# Mutating a nanobody against an Actinomycetota dUTPase

Target, deoxyuridine 5'-triphosphate nucleotidohydrolase (dUTPase): MPVDHADIPPHGENPTPAPEESSLRIRRQGPVPLPQRAHPDDAGLDLASAEEVVIPPGGRALVDTGLAVALPAGTVGLVCPRSGLAARHGITVLNGPGIVDAGYRGPVKVALHNTDLSESFALHVGDRIAQLVVVPFLAPRLDEVEDLDETVRAGAGFGSSGGFGAGRASTAADETTEG

Starting nanobody: EVQLVESGGGLVQAGGSLRLFCAASGFTFSSYDMAWLRQAPGKRREWVADISPGGRTNYADSVKDRFTISRDNAKNTVSLQMNSLKPEDTAIYFCARIVPRGVFGGSNYEDMYDYWGQGTQVTVSS

In silico complex, binder last:
């Protein structure tokens, strides 16, 4: 077996922890590669197919990545399309970006849609199908109020007399620019 | 019309076994991922196991090594063999069809299921 899907990314990728969490715990099921960033500064980790799948013309398939992840608390995983292969073959990630919650421990799967109306698209185990981006998010407590605070906007982008974007007033915002 | 009909639930002693069945009709069964979910009293519905058209399976950690999902594409059935049952497995068990709408990875998992059965009660007594 090639050792490329058993290799662990170098620890030197993050010698000093970023301000947020610096590790992602991950479990593999089957012969899939560990996700990698193509370059050290890339935000996305490549996700590969764990399945041999043929997507019929205009069809969809739910493709298992063979991975489960434990995202750090306070973060979310965004499953985003990859350019290149998807763009050249008309394959999209349906409902992208997909959400992976920090508490989710099940398999990460990606819905792919073949937009070509005549040609099938074949996926093989190890083909990169998406990328995972881990981001912090806010989960504010909701504070219901009767009125929202007014804001003052710089008038430069704001038309004074018409339509969206008429610049200017610090008060009467409901009359000047709201659509 | 898509229909999913569960059967095989019942009362069983802790340590015992049950086999659940789901009969599917009204769609090309062999083309869809299928799942079992469960809902314990007072709790949210939770994913238990799923199986792809080609037979690839996944299990929740709480049931791994005790439950086995299987499908018979010729008979349009999906089954859940449940062994070494515990009182915490007490729930209504649902068969569901997974639709490829997006990423299967979190809090919107109920949006990934477009048809559900009526459910079958499993009660595990201590």
């Amino acid at each position: 077996m090639p050792v490329d899907h058993a290799d662990i990314p170098p620890h030197g990728e993050n010698p000093t922890p970023a301000p947020e969490e610096s590790s992602l715990r991950i479990r593999r099921q089957g012969p899939v590669p560990l996700p990698q960033r193509a370059h050290p500064d890339d935000a996305g980790l490549d996700l590969a197919s764990a399945e041999e799948v043929v997507i019929p013309p205009g069809g969809r398939a739910l493709v298992d990545t063979g991975l489960a992840v434990a995202l750090p608390a306070g973060t979310v995983g965004l499953v985003c399309p990859r350019s290149g292969l998807a763009a050249r073959h008309g394959i999209t990630v349906l409902n992208g970006p997909g959400i992976v919650d920090a508490g989710y421990r099940g398999p990460v799967k990606v819905a792919l849609h073949n937009t070509d109306l005549s040609e099938s698209f074949a996926l093989h185990v190890g083909d990169r199908i998406a990328q995972l981006v881990v981001v912090p998010f806010l989960a504010p407590r909701l504070d219901e109020v009767e009125d929202l605070d007014e804001t003052v906007r710089a008038g430069a982008g704001f038309g004074s007399s018409g339509g969206f974007g008429a610049g200017r007033a610090s008060t009467a915002a409901d009359e000047t620019t709201e659509g | 019309e898509v229909q999913l009909v569960e059967s095989g639930g019942g009362l069983v002693q802790a340590g015992g076994s049950l086999r659940l069945f789901c009969a599917a009709s009204g769609f090309t069964f062999s083309s869809y991922d299928m799942a079992w979910l469960r809902q314990a009293p007072g709790k949210r519905r939770e994913w238990v196991a799923d199986i792809s058209p080609g037979g690839r399976t996944n299990y929740a950690d709480s049931v791994k090594d005790r439950f086995t999902i299987s499908r018979d594409n010729a008979k349009n059935t999906v089954s859940l063999q449940m062994n070494s049952l515990k009182p915490e497995d007490t729930a209504i068990y649902f068969c569901a069809r997974i639709v490829p709408r997006g990423v299967f990875g979190g809090s919107n998992y109920e949006d990934m299921y477009d048809y559900w059965g009526q459910g079958t009660q499993v009660t595990v007594s201590s």

The site combined target strands, carrying Asp64, Ile99 and Lys109, with loops carrying Gln29, Glu51 and Asp101. The nanobody's CDR2 lay against target Gln29, Glu51 and Asp64, its Asp33 and Asp50 formed salt bridges with target Lys109, and its CDR3 reached target Val79, Gly98 and Asp101.

All structures and binding effects here were computed, not measured. Numbering is sequential along each chain, with no antibody scheme, and mutated residues always belong to the binder.

## R56F + P100M + R101K

In CDR2, Arg56 formed a salt bridge with target Asp64 and a hydrogen bond to the Gln29 backbone. In CDR3, Pro100 rested on target Arg60 and Leu62, while Arg101 made only glancing contacts.

The variant ranked higher and became the current lead. Phe56 spread across target Gln29, Ala50, Glu51, Asp64 and Gly66, whereas Met100 and Lys101 merely grazed the surface and CDR3 lost several contacts. The ring's broad coverage may have outweighed the lost salt bridge, which is often worth little when exposed to water, but the three mutations were not separated.

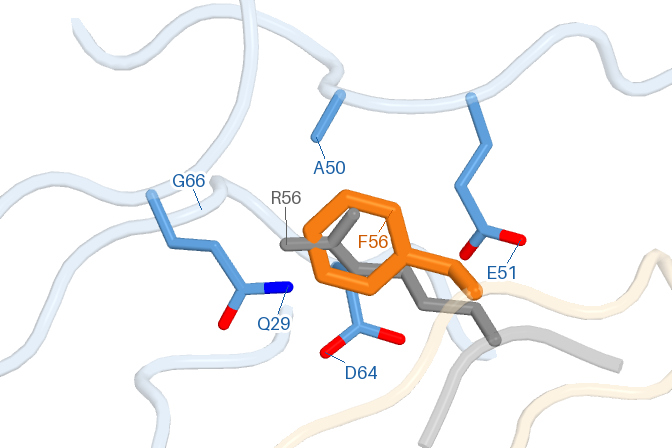
R56F beside target Gln29, Glu51 and Asp64, with the old side chain gray, the new one orange and target residues blue. Dashes in these pictures mark polar contacts in a single prediction; the description keeps to bonds found in a majority of the models.

## K101L + N108G

Binder Lys101 brushed target Arg60 and Leu94, and Asn108, also in CDR3, had no lasting contact.

This pair ranked higher and was carried forward. Leu101 settled against target Leu94 and Asn95, and the CDR3 backbone gained hydrogen bonds to target Ile99 and Asp101. Leucine plausibly suited its nonpolar neighbor better than lysine did, while Gly108, still out of contact, may have helped the loop bend.

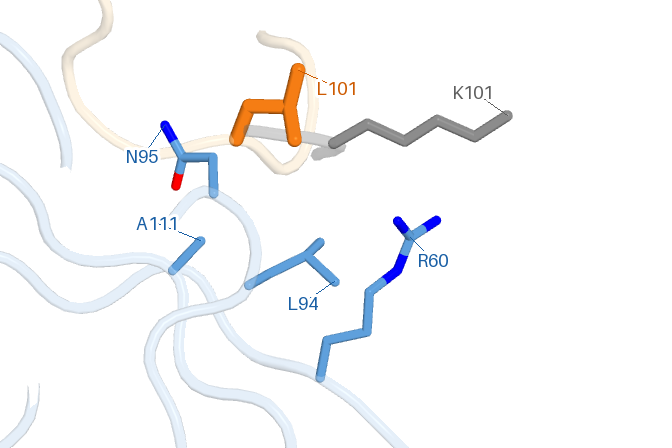
K101L with target Arg60, Leu94, Asn95 and Ala111.

## F56R + V99N + F104W

Binder Phe56 covered the patch around target Asp64. In CDR3, Val99 skimmed target Leu62, and Phe104 shared a backbone hydrogen bond with target Ile99.

The result ranked far lower than the current lead. Arg56 recovered its salt bridge but covered less of the patch, Asn99 made no stable contact, and Trp104 lay against target Ile99, Val100, Tyr104 and Lys109. Losing the ring at 56 was one plausible cost.

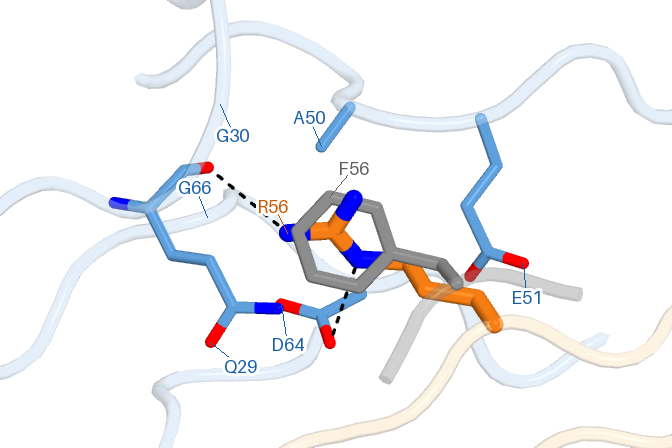
F56R with target Gln29, Glu51 and Asp64.

## G102L + V103E + F104V

These CDR3 residues held the target through their backbones: Gly102 bonded to target Asn95, Val103 to target Asn95, Ile99 and Lys109, and Phe104 to target Ile99. Val103 also leaned on target Val100 and Tyr104.

Together the mutations ranked lower. Leu102 and Val104 kept their backbone bonds and added packing, but Glu103 barely reached the target. Placing a carboxylate on a largely nonpolar surface probably disrupted that part of the loop.

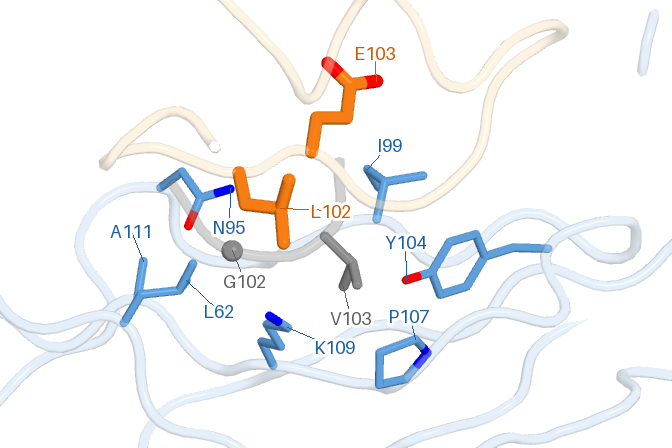
G102L + V103E with target Leu62, Asn95, Ile99 and Lys109.

## S52N + F56R + M100P

Ser52 in CDR2 hydrogen-bonded to target Glu51, which binder Phe56 also covered. Met100 lightly touched target Arg60, Leu94 and Ala111.

This variant ranked far lower. Asn52 kept the hydrogen bond and Pro100 met target Arg60, but Arg56 engaged only target Asp64. CDR3 also lost backbone bonds to target Ile99 and Asp101, so both loops may have fitted less well.

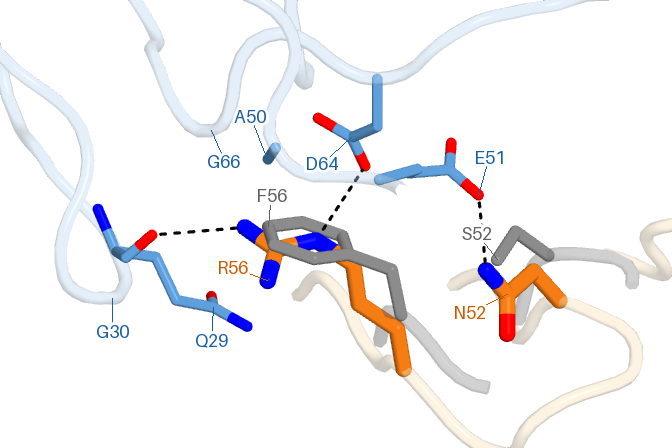
F56R + S52N with target Gln29, Glu51 and Asp64.

## D33S + F56Q + G105T

Asp33 in CDR1 touched target Leu62 and paired with target Lys109. Phe56 occupied its usual patch, and Gly105 in CDR3 shared a backbone bond with target Ile99.

The combination ranked far lower, and the nanobody could not be placed with confidence. Removing a salt bridge, a ring and a flexible glycine at once may have been too much, but there were no reliable contacts to inspect.

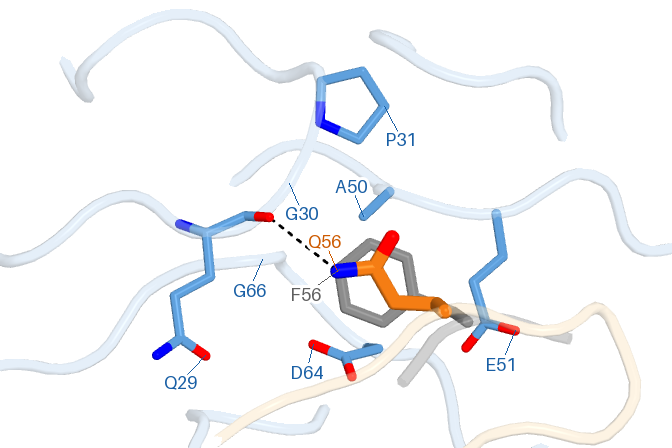
F56Q with target Gln29, Glu51 and Asp64.

## S52K + G102S

Both original residues were small and made hydrogen bonds, Ser52 to target Glu51 and the Gly102 backbone to target Asn95.

Their replacement ranked far lower. Lys52 formed salt bridges with target Glu51 and Asp64, yet the nanobody shifted: Phe56 lost part of its patch, Ser102 had no steady partner, and Phe104 lost its bond to target Ile99. The new charge pairs apparently came at the expense of the surrounding fit.

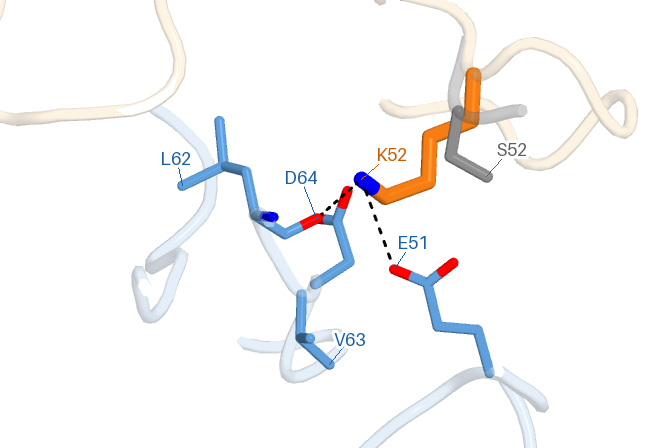
S52K with target Glu51, Leu62 and Asp64.

## F56T + M100Y + V103Y

In the current lead, Phe56 spanned the patch from target Gln29 to Gly66, Met100 grazed target Arg60, and Val103 made backbone bonds to target Asn95, Ile99 and Lys109.

The variant ranked far lower. Thr56 reached only target Glu51 and Asp64. Tyr100 met target Arg60 and Leu62, and Tyr103 bonded to target Asp101, but the backbone bonds at 103 and the packing of binder Leu101 disappeared. The tyrosines may have displaced CDR3 while threonine left the CDR2 patch underfilled.

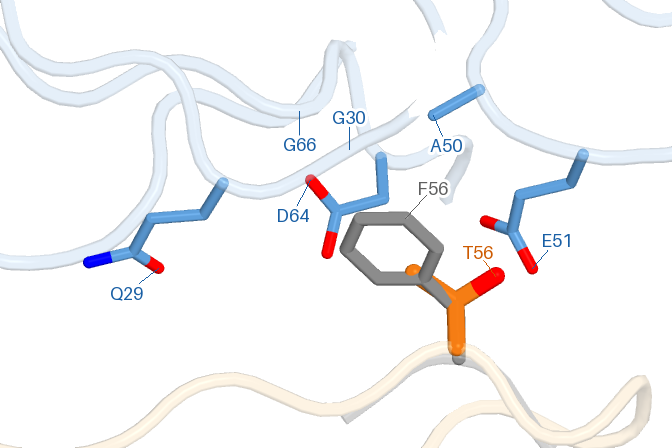
F56T with target Gln29, Glu51, Asp64 and Gly66.

## L101R + F104L

Binder Leu101 sat against target Leu94 and Asn95, and Phe104 bonded through its backbone to target Ile99.

This pair ranked lower. Leu104 found target Val79, Gly98, Val110 and Ala111, but Arg101 made no lasting contact and binder Gly102 lost its bond to target Asn95. As with the earlier arginine and lysine at 101, a positive side chain seemed poorly suited, perhaps because target Arg60 was nearby.

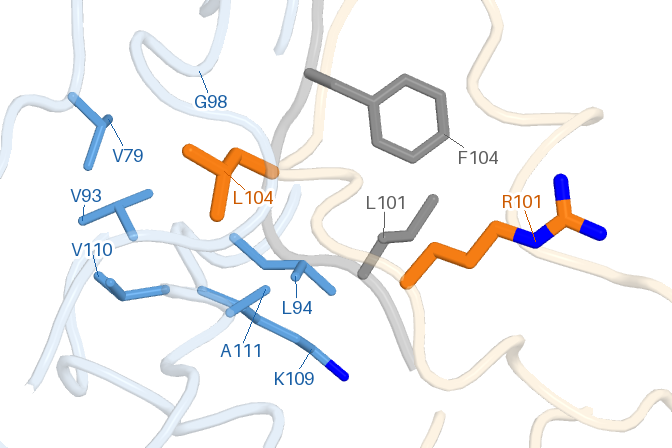
F104L + L101R with target Val79, Leu94 and Gly98, the old binder laid onto the new pose.

## D33T + F56N + M112A

Asp33 paired with target Lys109, Phe56 covered the area around target Asp64, and Met112 in CDR3 rested on target Tyr104.

The three mutations ranked lower. Thr33 lost the salt bridge, Asn56 hydrogen-bonded to target Asp64 but covered less surface, and Ala112 fell out of contact. Binder Tyr109 took up packing against target Tyr104, seemingly too little to compensate.

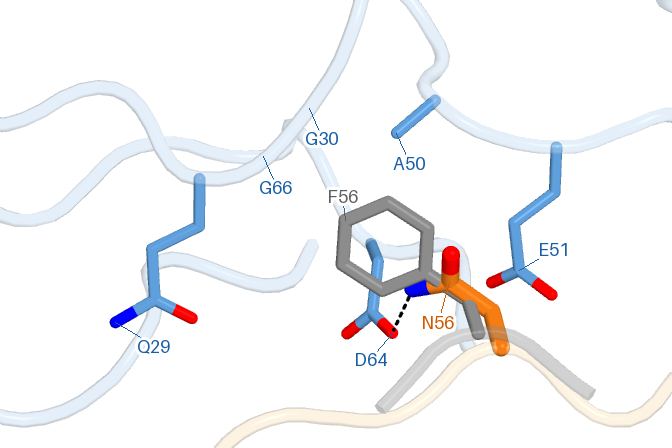
F56N with target Gln29, Glu51 and Asp64.

## G54R + F104Y + M112Y

Gly54 in CDR2 had no stable contact, Phe104 held its backbone bond to target Ile99, and Met112 lay on target Tyr104.

Ranking higher, this variant became the current lead. Arg54 formed a salt bridge with target Glu51, touched Val53 and bonded to the Leu62 backbone. Binder Tyr104 nestled among target Val79, Gly98, Ile99, Val100, Tyr104, Val108 and Lys109, with hydrogen bonds to the target backbone at Asp101 and Lys109. Tyr112 made only faint contact. The new charge pair and a hydroxyl that could anchor the ring were both plausible contributors, though neither was tested alone.

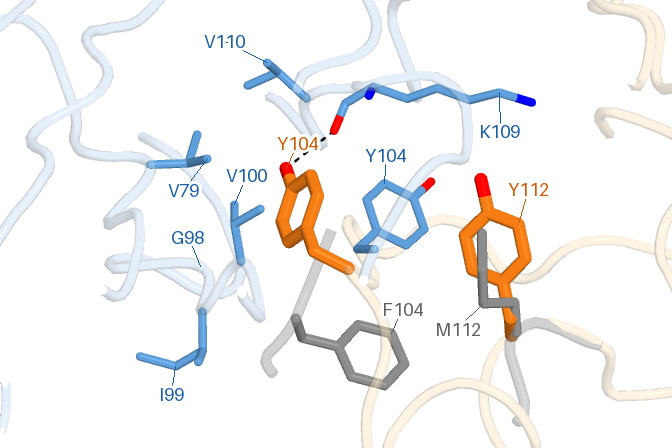
F104Y + M112Y with target Val79, Ile99, Tyr104 and Lys109, the old binder laid onto the new pose.

## D50Y + Y104F + G106Q

Asp50 in CDR2 paired with target Lys109 while lying near the like-charged target Asp64. Binder Tyr104 filled the pocket around target Ile99, and the Gly106 backbone bonded to target Asp101.

This set ranked far lower and yielded no trustworthy placement. Any relief of charge repulsion was presumably outweighed by the lost salt bridge, the missing hydroxyl or the added bulk.

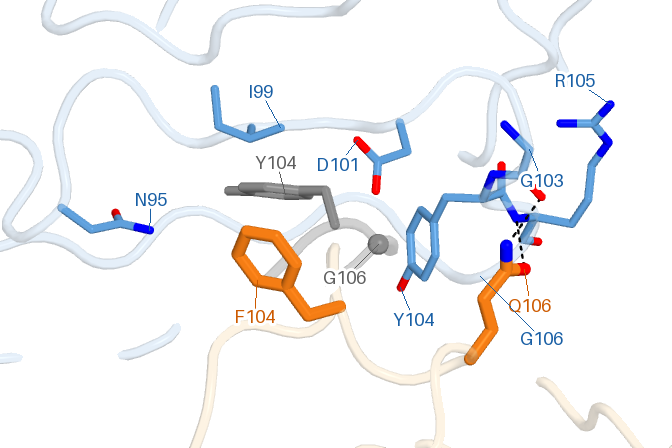
Y104F + G106Q with target Ile99, Asp101 and Tyr104.

## R54G + Y104W + Y112A

Arg54 paired with target Glu51, binder Tyr104 bonded to the target Lys109 backbone from its pocket, and Tyr112 skimmed target Leu62 and Lys109.

The variant ranked lower. Gly54 and Ala112 had no steady contacts, and Trp104 only brushed target Ile99. Tryptophan had packed in an earlier variant, so size alone may not explain its retreat here, and the missing arginine could have mattered as much.

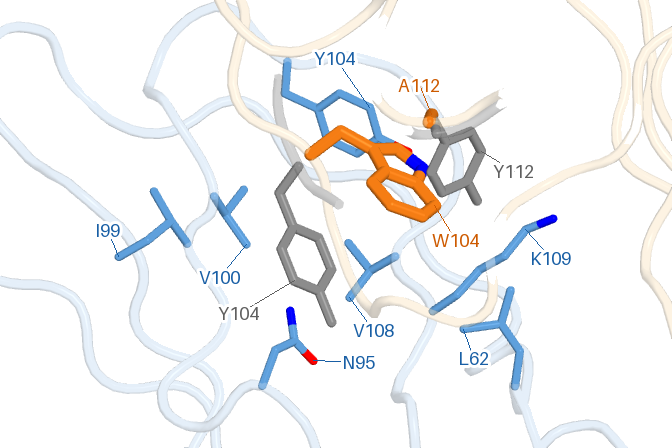
Y104W + Y112A with target Leu62, Ile99 and Lys109.

## S52Y + F56N + L101T

Ser52 bonded to target Glu51, Phe56 covered that residue and its neighbors, and Leu101 lay against target Leu94 and Asn95.

Against the current lead, the variant ranked far lower, with no reliable binding geometry. Crowding at 52 and reduced packing at 56 and 101 were possible causes, but no contacts could confirm them.

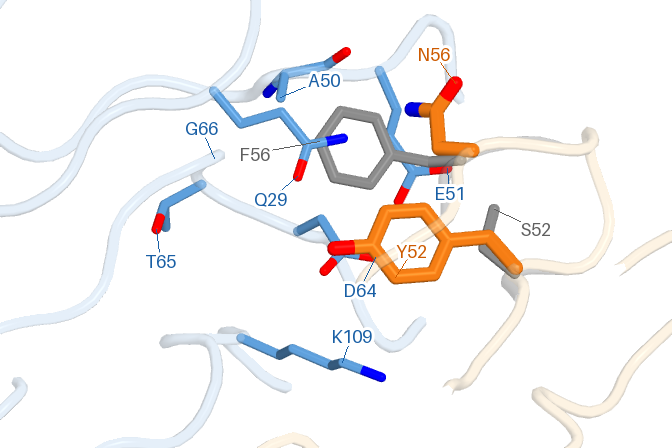
F56N + S52Y with target Glu51, Asp64 and Lys109, the variant laid onto the earlier design's pose.

## F56R + Y104F

Phe56 lay across the patch around target Asp64, while binder Tyr104 combined pocket packing with a bond to the target Lys109 backbone.

The pair ranked lower. Arg56 again paired with target Asp64, and Phe104 only grazed target Asn95 and Ile99, although binder Val103 regained contacts. Phenylalanine lacks only tyrosine's hydroxyl, which suggested that this group helped seat the ring. Its effect on ranking could not be separated from F56R.

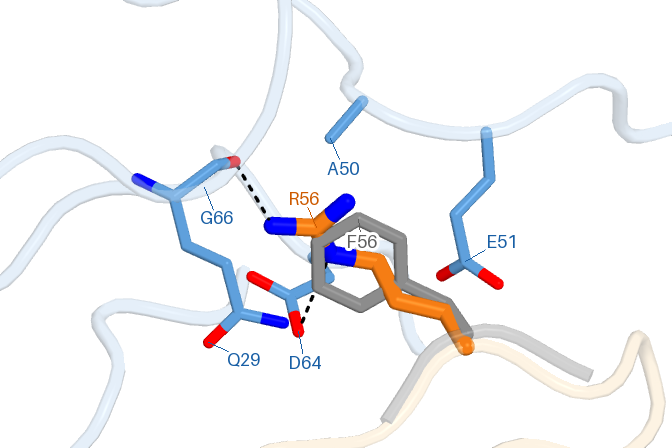
F56R with target Gln29, Ala50, Glu51 and Asp64.

## D50W + R54M + G105F

Asp50 and Arg54 formed salt bridges with target Lys109 and Glu51, respectively, and Gly105 lightly touched target Asp101 and Tyr104.

This variant ranked far lower, and its position on the target was uncertain. Losing two charge pairs while introducing two large rings probably disturbed the fit.

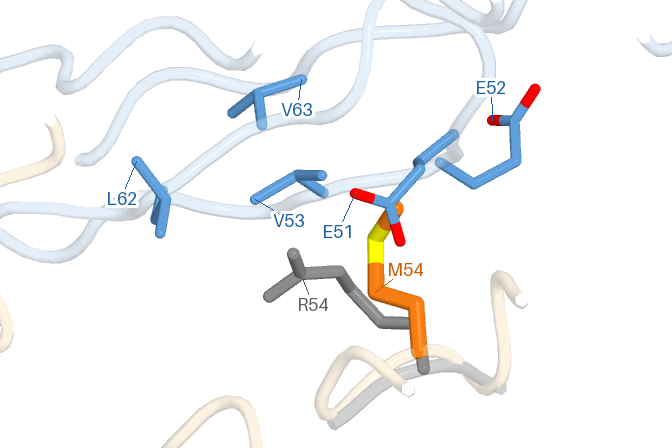
R54M with target Glu51, Val53 and Leu62, the variant laid onto the earlier design's pose.

## The final design and what the target wants

The best design came from the G54R + F104Y + M112Y variant and ranked far higher than the start, with a confidently predicted interface. Overall it carried G54R + R56F + P100M + R101L + F104Y + N108G + M112Y.

Final nanobody: EVQLVESGGGLVQAGGSLRLFCAASGFTFSSYDMAWLRQAPGKRREWVADISPRGFTNYADSVKDRFTISRDNAKNTVSLQMNSLKPEDTAIYFCARIVMLGVYGGSGYEDYYDYWGQGTQVTVSS

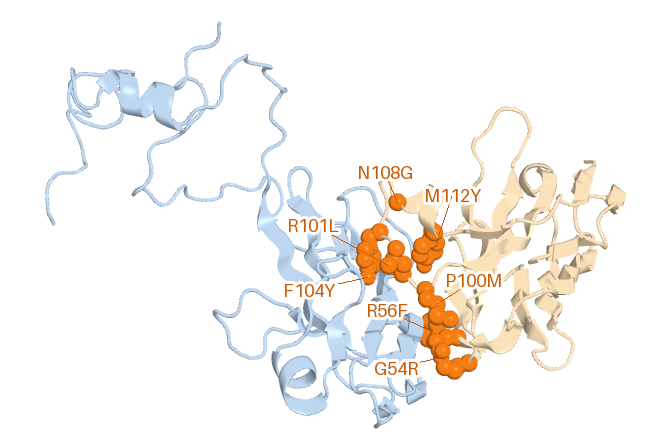
The final complex, with the target pale blue, the binder pale orange and side chains that differ from the start as orange spheres.

Because mutations always came in groups, preferences at single positions remain inferences. In CDR2, the predictions favored phenylalanine at 56 over the patch around target Asp64, arginine at 54 beside target Glu51, and a small hydrogen-bonding serine at 52. They also favored keeping binder Asp33 and Asp50 paired with target Lys109.

In CDR3, they favored nonpolar leucine at 101 against target Leu94 and tyrosine at 104, which both filled the pocket and bonded to the target backbone. Glycines at 102, 105 and 106 appeared to let the loop lie close to target Asn95 and Asp101.

The predictions argued against replacing binder Phe56 with polar or charged residues, putting a positive charge at 52 or 101, swapping Val103 for glutamate or tyrosine, and enlarging those glycines. A new salt bridge accompanied better predicted binding only when the packing around it was preserved.